A minibinder against the cupin domain of an Aquabacterium phosphomannose isomerase

The binder covered a sheet of β-strands and the adjoining loops on the C-terminal cupin domain of a type II phosphomannose isomerase from Aquabacterium. This surface was largely hydrophobic, with polar and charged side chains around it. All structures and effects on binding were computed, not measured.

Target sequence: MSPTDLPAAAHLDEAEQRPWGSFEVLAERPAIKLKRLDVQPGARLSLQRHRLRHEHWFVIDGLAEVEVDGTPCTLGPGDSINVPLGAWHRLANIGQGPLTLIEIQTGSGLREDDIERAADDYGRHLPGAAS

Starting binder, 91 residues: MSEKSSESEEERKRIILEELDRFVRELFGMSIEEAEEYVERKKRERGKNNKKDILMRVFMEVMEIVMENPDSEDAFEFLKRFLKAMKKLLR

This is the structural model for those sequences.
Amino acid sequence: MSPTDLPAAAHLDEAEQRPWGSFEVLAERPAIKLKRLDVQPGARLSLQRHRLRHEHWFVIDGLAEVEVDGTPCTLGPGDSINVPLGAWHRLANIGQGPLTLIEIQTGSGLREDDIERAADDYGRHLPGAAS
Amino acid sequence: MSEKSSESEEERKRIILEELDRFVRELFGMSIEEAEEYVERKKRERGKNNKKDILMRVFMEVMEIVMENPDSEDAFEFLKRFLKAMKKLLR
């Protein structure tokens, strides 16, 4: 695949790579966004919060540890958890294989840059990283 | 214009619900009503949920959210994308 020029439609139906794995926006409209997250074994997302959205996570496959406002819980296939608006949360893959989950976002603003990070294994929470 | 807007909202809601029923039948082999009962029964049983059961719960939640705001012109495009995503996930 040539790296020179990507088609304009690549954003919607394409997985976006992150240090912990990837996510794909499956469907969206202003008040709801549906995402698939694939988290590598041993990886975790940043400790983060969102100002404008609630999240509901469904574990499809794998084993997750989810911290919401400092309270950890373990989720396997079929388990779900709500992340209230403004709640600090972190998702980790504590299993041996890939973690797949579905995230349903609802709220008044579902922009991907609606994120505040407090801790991040990849340094993305630091002031210089935002520029 | 408010009377026409309210009547149009109800018509759009009806059309969207018919599309959702078609999707549920295509994806899960049952009506919306049957799927709702199935999901509620699986919750009460506290039993094992296979991938199909989990995705049925996802579908029902997305449907409820869409039905809260059915008058958006982008609702049909969202639902078409949603159906495609659900088929992919169920494979």
């Amino acid at each position: 695949m040539s790296p020179t020029d990507l088609p304009a439609a690549a954003h919607l139906d394409e997985a976006e790579q992150r240090p912990w794995g990837s996510f794909e926006v499956l469907a969206e409209r202003p008040a709801i966004k549906l995402k698939r997250l694939d988290v590598q074994p041993g990886a975790r997302l940043s400790l983060q919060r969102h100002r404008l959205r609630h999240e509901h996570w469904f574990v499809i496959d794998g084993l997750a540890e989810v911290e919401v406002d400092g309270t950890p819980c373990t989720l396997g296939p079929g388990d779900s958890i709500n992340v209230p608006l403004g709640a600090w949360h972190r998702l980790a893959n504590i299993g041996q294989g890939p973690l797949t989950l579905i995230e349903i976002q609802t709220g008044s603003g579902l922009r991907e840059d609606d994120i505040e990070r407090a801790a991040d294994d990849y340094g993305r929470h630091l002031p210089g990283a935002a520029s | 214009m408010s009377e026409k807007s309210s009547e149009s909202e109800e018509e759009r809601k009806r059309i969207i619900l018919e599309e959702l029923d078609r999707f549920v039948r295509e994806l899960f082999g049952m009506s919306i009503e049957e799927a709702e009962e199935y999901v509620e029964r699986k919750k009460r049983e506290r039993g094992k949920n296979n991938k199909k059961d989990i995705l049925m719960r996802v579908f029902m939640e997305v449907m409820e959210i869409v039905m809260e705001n059915p008058d958006s012109e982008d609702a049909f495009e969202f639902l078409k994308r949603f159906l495609k995503a659900m088929k992919k996930l169920l494979r």

At the start, the binder's third helix laid Ile54, Arg57, Val58, Glu61, Val62 and Ile65 across target Ile60, Phe58, His56, Ile104 and Ile32. Its fourth helix set Phe78, Arg81, Phe82 and Ala85 against target Leu26, Ala27 and Leu34, while binder Asp74 formed a salt bridge with target Arg29. Each variant was made from, and compared with, the best design so far, called the template.

Variant 1. Bearing the Ala75 to Met mutation, the binder was predicted to bind with about unchanged strength. Ala75, in the fourth helix, had only grazed target Arg29, whereas methionine packed against it. The added contact with a flexible, charged side chain apparently offered little, and the template was kept.

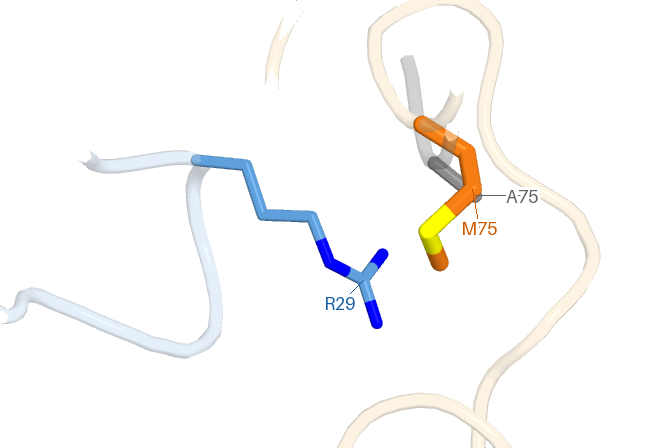
Binder Ala75 to Met beside target Arg29, with the old side chain in gray, the new one in orange and target residues in blue. The close-ups each come from a single predicted structure, whose polar contacts are dashed; some don't hold up in repeat predictions, and the text doesn't count them.

Variant 2. In the presence of Val58 to Ala, predicted binding appeared enhanced. In the third helix, valine had touched target Phe58 and Ile102, while alanine touched only Phe58. Nearby, binder Val62 reached target Leu34, binder Arg57 settled against target Gly78, and the hydrogen bond to target Ser80 passed from binder Arg57 to Glu61. Binder Lys51 and Ile65 left target Ile60 and Ile32, respectively. The smaller side chain may have let the helix seat more comfortably on the sheet. This variant became the template.

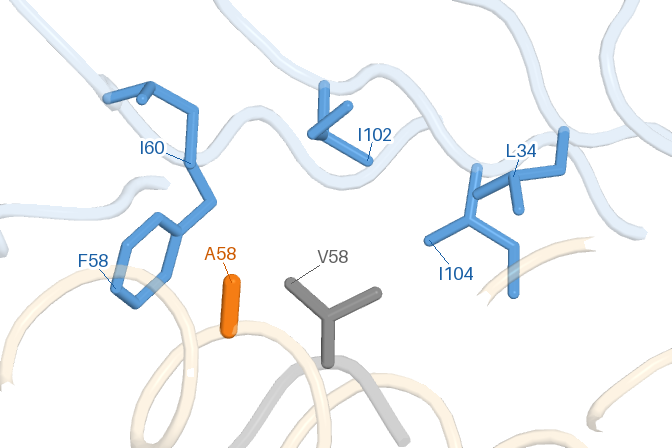
Binder Val58 to Ala among target Leu34, Phe58, Ile60, Ile102 and Ile104.

Variant 3. The Val66 to Tyr variant's predicted affinity sank far below the template's. Val66, late in the third helix, had lightly touched target Arg29, Ile32 and Ile104. Tyrosine packed on Ile32, but binder Arg57, Glu61 and Ile65 lost their respective contacts with target Gly78, Ser80 and His56. This suggested that the large ring disturbed the seating of the helix, and it was not retained.

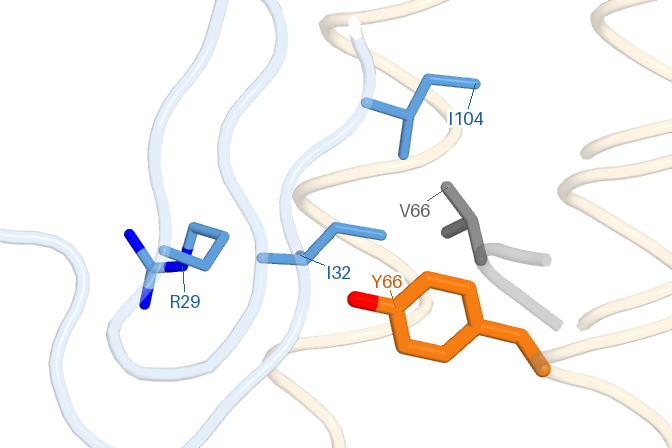
Binder Val66 to Tyr near target Arg29, Ile32 and Ile104.

Variant 4. For Ala58 to Met, Val66 to Gln, Arg81 to Tyr and Leu89 to His together, the model expected binding to fall steeply. The binder shifted on the target. Met58 reached target Ile60 and Ile102 as well as Phe58, Gln66 had no stable contact, and His89 lay on target Leu26 instead of Arg36. Tyr81 stayed on target Ala27 but lacked arginine's hydrogen bond to the target Leu26 backbone. Renewed bulk at binder position 58 may have contributed, though no mutation was isolated. None was kept.

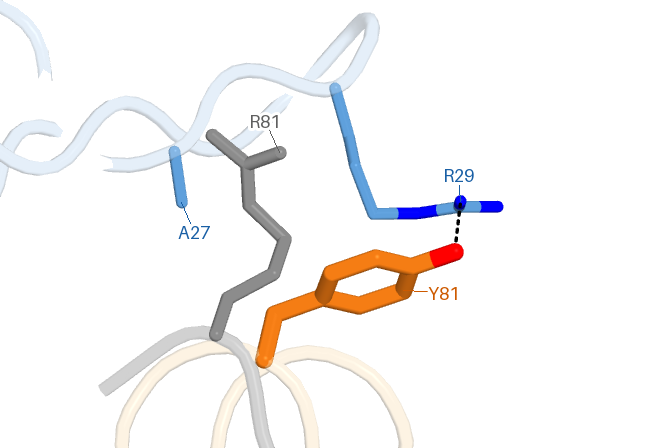
Binder Arg81 to Tyr near target Ala27 and Arg29, with the old binder laid onto the new pose.

Variant 5. Predicted binding after Asp71 to Leu, Phe78 to Tyr, Arg81 to Phe and Phe82 to Tyr was far worse than that of the template. Binder loop residue 71 lost its backbone hydrogen bond to target Arg29, and Phe81 made none to target Leu26. Phe78 had spanned target Ala27, Glu28, Arg29, Ile32 and Leu34, but Tyr78 touched only Ile32. Tyr82 kept target Leu34 and lost Ile102. The new hydroxyls may have suited this nonpolar patch poorly, and a new salt bridge from binder Glu77 to target Arg29 did not compensate. The template stood.

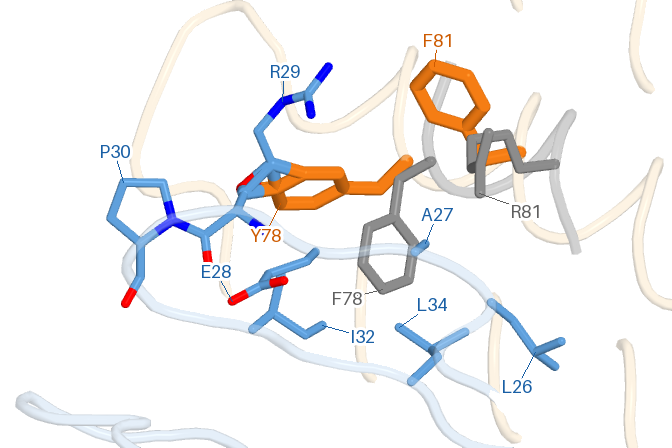
Binder Phe78 to Tyr and Arg81 to Phe beside target Leu26, Ala27, Arg29, Ile32 and Leu34.

Variant 6. Bearing Arg46 to Leu, Ala58 to Ile, Asp71 to Ala and Phe78 to Leu, the binder was predicted to bind far less strongly. It could not be placed reliably, so its new contacts were unknown. In the template, binder loop residues Arg46 and Asp71 had made a salt bridge to target Asp79 and a backbone hydrogen bond to target Arg29. Losing the bridge or crowding target Phe58 with isoleucine were possible causes. The set was discarded.

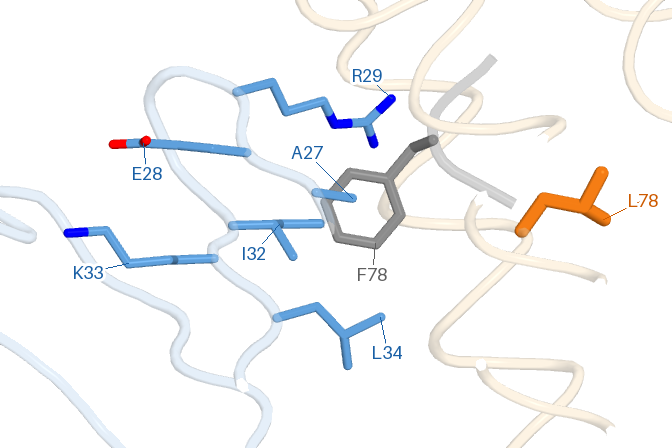
Binder Phe78 to Leu near target Ala27, Arg29, Ile32 and Leu34, with the variant laid onto the earlier design's pose.

Variant 7. In the presence of Ala58 to Gln, Ser72 to Phe, Ala75 to Asp and Phe78 to Pro, predicted binding appeared greatly diminished. Again no dependable arrangement emerged. Ser72 and Ala75 had only brushed target Arg29, but Ala58 and Phe78 had rested on hydrophobic side chains. Proline could have disrupted the fourth helix, and glutamine would have brought a larger, polar group against target Phe58. The template was unchanged.

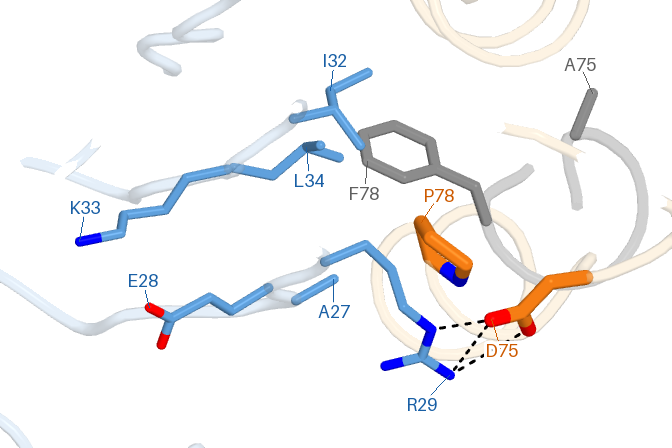
Binder Phe78 to Pro and Ala75 to Asp near target Ala27, Arg29, Ile32 and Leu34.

Variant 8. With Glu61 to Arg, Ile65 to Met, Asn69 to Trp and Arg81 to Trp, the variant's computed affinity dropped far below the template's. Arg61 kept the hydrogen bond to target His56 but not that to Ser80. Met65 left target His56 and added Ile32 and Thr106, while Trp69, in a binder loop, packed on target Arg29 and Ile32. Trp81 lay on target Leu12, giving up Ala27 and the Leu26 backbone. The extra hydrophobic contact apparently could not offset these losses, and the mutations were dropped.

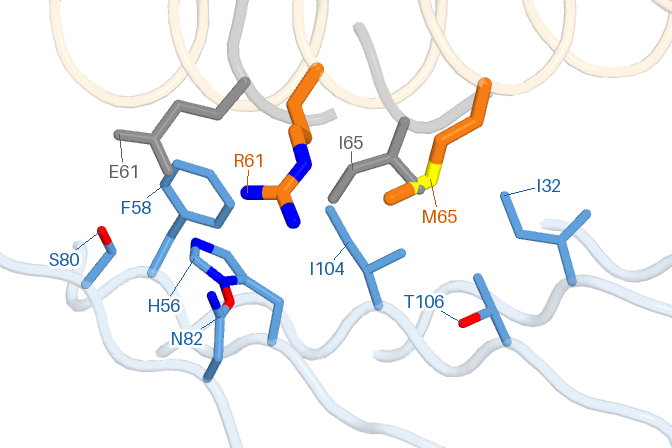
Binder Ile65 to Met and Glu61 to Arg over target Ile32, His56, Phe58, Ser80, Ile104 and Thr106.

Variant 9. For Val66 to His, the model expected binding to fall. Histidine hydrogen-bonded to target Arg29 and packed on Arg29 and Ile32, much more than valine had done. Although a few other contacts formed, the same ones with target Gly78, Ser80 and His56 disappeared as with tyrosine. A ring here seemed to gain locally at the expense of the rest of the helix, so valine stayed.

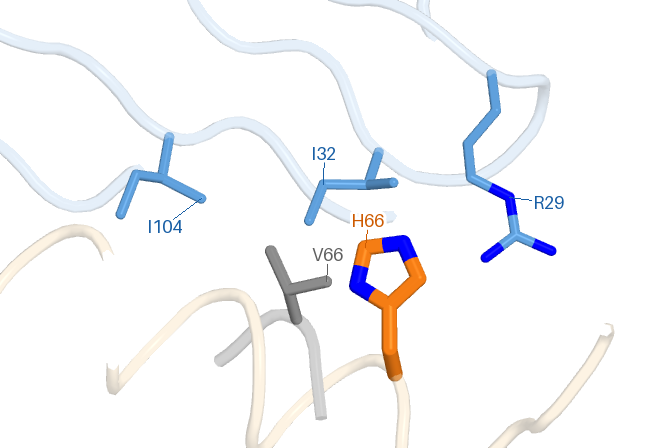
Binder Val66 to His near target Arg29, Ile32 and Ile104.

Variant 10. Modelled binding after Lys88 to Phe was worse than that of the template. Neither side chain, near the end of the fourth helix, held a consistent contact with the target, so the contacts did not explain the result. Lysine was retained.

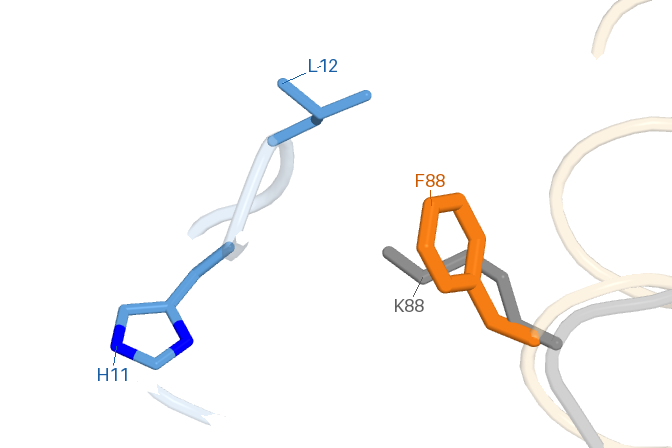
Binder Lys88 to Phe with target His11 and Leu12.

Variant 11. Bearing the Val66 to Ala mutation, the binder was expected to bind less strongly. Of valine's three light contacts, alanine kept only target Ile32. Binder Val62 lost target Leu34, and binder Phe78 exchanged target Glu28 for Lys33. Since both larger and smaller replacements had lowered predicted binding, valine seemed about the size this space accommodated, and it was kept.

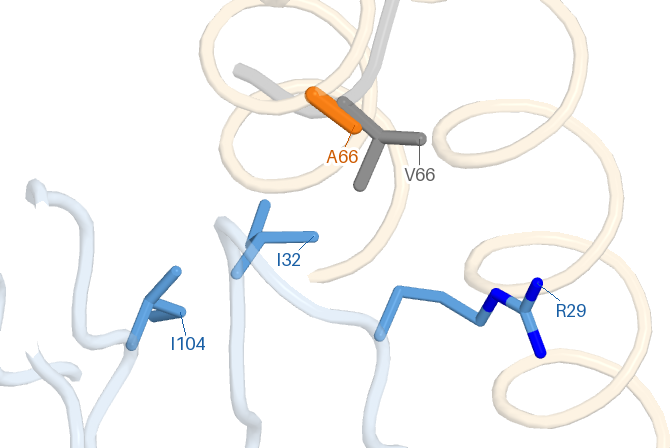
Binder Val66 to Ala near target Arg29, Ile32 and Ile104.

Variant 12. In the presence of Ile54 to Leu, Val66 to Thr, Phe82 to Trp and Leu89 to Tyr, computed binding appeared diminished. Leu54 held target Ile60 and Pro77 but lost Gly78, and Thr66 packed on target Ile32. Trp82 and Tyr89 both reached target Leu26, the former giving up Ile102. Binder Lys88 gained a salt bridge to target Glu24, but the hydrogen bonds to target Ser80 and the Leu26 backbone vanished. The larger rings may have displaced their neighbors. The template remained.

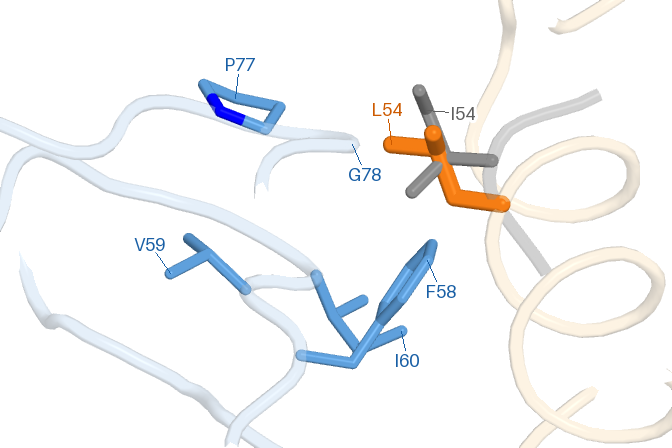
Binder Ile54 to Leu beside target Phe58, Ile60, Pro77 and Gly78.

Variant 13. The Ala85 to Phe variant's predicted affinity stayed about level with the template's. From the fourth helix, alanine had touched only target Leu26. The ring added Arg36 and Ile102, while binder Arg57 lost its packing on target Gly78. There seemed to be room for bulk here but no clear reward, and alanine was kept.

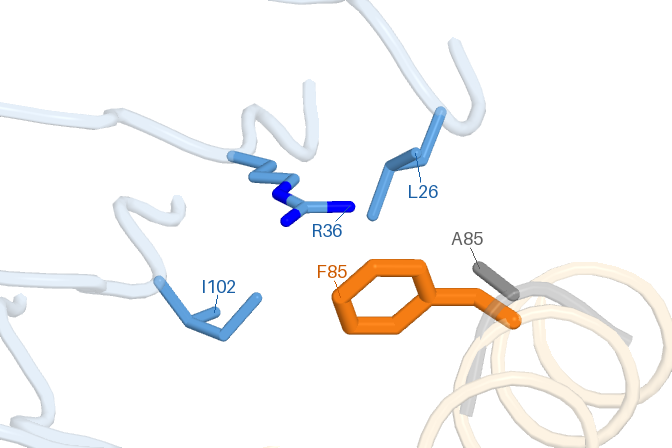
Binder Ala85 to Phe among target Leu26, Arg36 and Ile102.

Variant 14. For Ile54 to Glu, Leu55 to Ile, Val66 to Tyr and Ser72 to His, the model expected binding to fall sharply. Glu54 set a charge against nonpolar target Ile60 and Pro77 and lost Gly78. Ile55 packed on target Ile60 as leucine had, and His72 found no lasting partner. Tyr66 again lay on target Ile32, and the hydrogen bond to target Ser80 again disappeared. That mutation alone had caused a large predicted loss, so the other three could not be judged. None was carried forward.

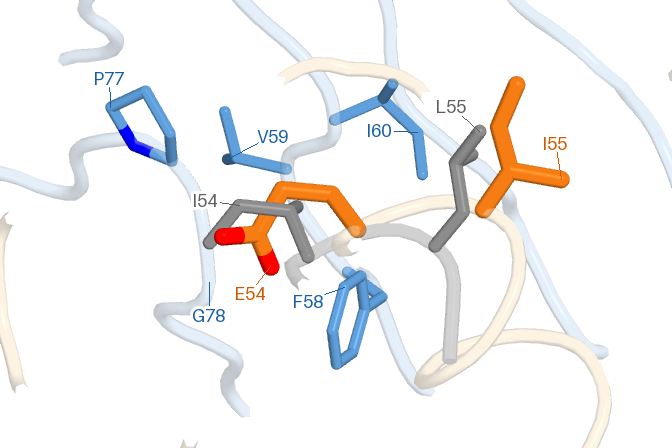
Binder Ile54 to Glu and Leu55 to Ile beside target Phe58, Ile60, Pro77 and Gly78.

Variant 15. Predicted binding after Glu61 to Asn, Glu77 to Lys, Phe78 to Val and Met86 to Leu was better than that of the template. Asn61 kept the hydrogen bond to target His56 and packed on His56 and Phe58, without the bond to Ser80. Val78 retained target Ala27, Ile32 and Leu34 while releasing Glu28 and Arg29. Lys77, unlike glutamate, packed on target Arg29 despite their like charges. Position 86 had no stable contact before or after, and binder Val62 lost target Leu34. Shorter side chains at 61 and 78 may have fitted the sheet better, but no single mutation could be credited. All four entered the template.

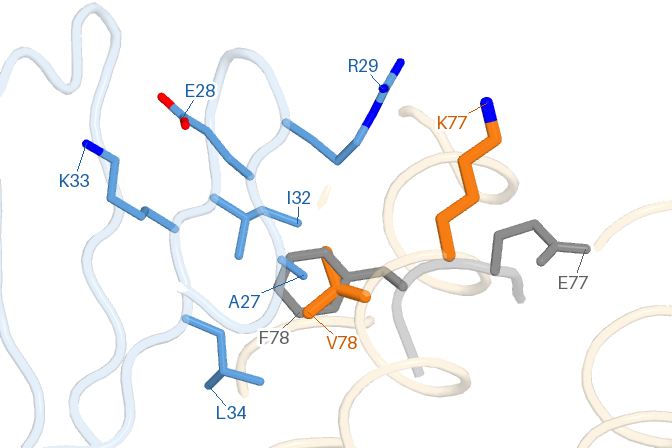
Binder Phe78 to Val and Glu77 to Lys near target Ala27, Glu28, Arg29, Ile32 and Leu34.

Variant 16. Bearing Ala85 to Phe on this new template, the binder was predicted to bind with about unchanged strength. The ring again added target Arg36 and Ile102 to alanine's contact with Leu26, this time with no loss elsewhere. Covering more of this spot apparently mattered little, and alanine stayed.

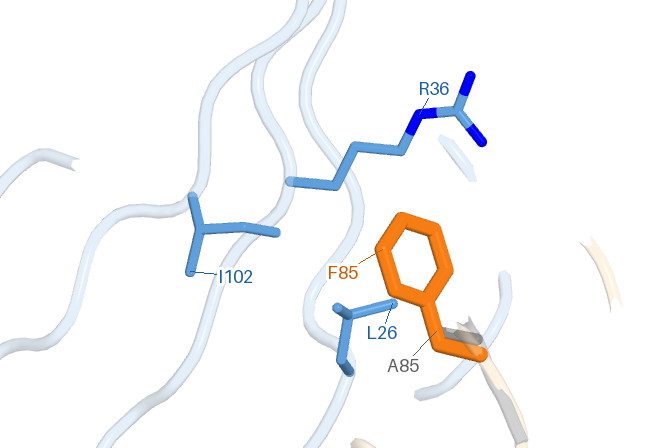
Binder Ala85 to Phe against target Leu26, Arg36 and Ile102.

Variant 17. In the presence of Arg46 to Asn, Arg57 to Phe, Val62 to Leu and Asn69 to Met, predicted binding appeared greatly diminished. Phe57 still packed on target Phe58 but lost arginine's packing and backbone hydrogen bond at target Gly78. Asn46 lost a faint contact with target Asp79. Leu62 added target Leu34 to Ile104, and Met69 kept target Ile32, which binder Val66 no longer packed against. The missing hydrogen bond was a plausible but untested cause. The template was retained.

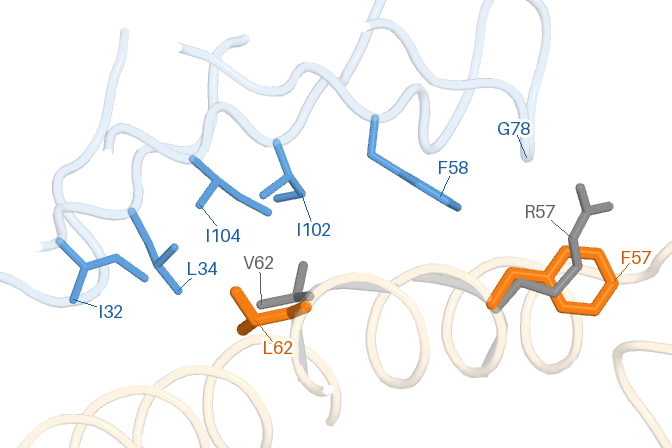
Binder Val62 to Leu and Arg57 to Phe over target Leu34, Phe58, Gly78 and Ile104.

Variant 18. With Ile54 to Pro, Asn61 to Lys, Arg81 to Glu and Leu89 to Ala, the variant's predicted affinity sank far below the template's. Pro54 kept only target Pro77, and binder Arg57 lost its hold on target Phe58 and Gly78, perhaps because proline distorted the helix. Lys61 hydrogen-bonded to target Ser80 instead of His56. Glu81 still packed on target Leu26 and Ala27 but could not donate the backbone hydrogen bond, and position 89 remained marginal. These mutations were discarded.

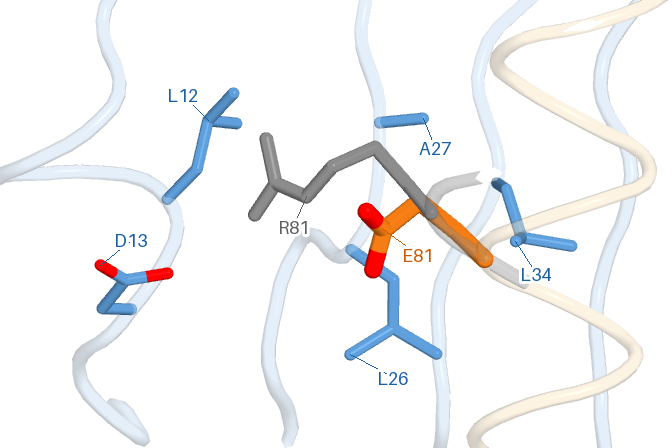
Binder Arg81 to Glu near target Leu12, Asp13, Leu26, Ala27 and Leu34.

The best design was variant 15, carrying Val58 to Ala, Glu61 to Asn, Glu77 to Lys, Phe78 to Val and Met86 to Leu. It was predicted to bind better than the starting design, with a confidently modelled interface.

Final sequence: MSEKSSESEEERKRIILEELDRFVRELFGMSIEEAEEYVERKKRERGKNNKKDILMRAFMNVMEIVMENPDSEDAFKVLKRFLKALKKLLR

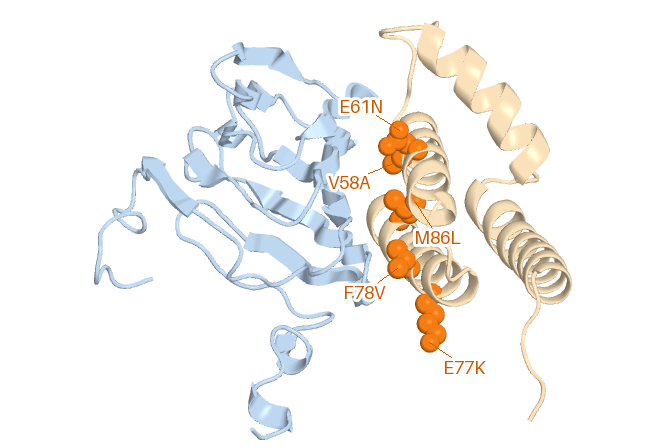
The final complex, with the target in pale blue, the binder in pale orange and the side chains that differ from the start as orange spheres.

Against this target, the predictions favored two helices presenting mostly compact, nonpolar side chains to the sheet. On the third helix, these were Ile54 and Leu55 at target Ile60, a small Ala58 on target Phe58, Val62 and Ile65 on target Ile104, and Val66 at target Ile32. On the fourth, Val78, Phe82 and Ala85 covered target Leu26, Ala27, Ile32, Leu34 and Ile102. Single mutations directly supported alanine over valine at 58 and valine at 66.

The favored design also placed polar groups around this patch: binder Arg57 and Arg81 hydrogen-bonded to the target backbone at Gly78 and Leu26, binder Asn61 to target His56, and binder Asp74 paired with target Arg29. Every variant replacing Arg57 or Arg81 had much weaker predicted binding, though always alongside other mutations.

The predictions disfavored rings or alanine at binder position 66 and phenylalanine at 88. Less certainly, they disfavored larger residues at 58, long basic ones at 61 and proline within either helix. Added bulk at 75 or 85 made more contact without improving predicted binding.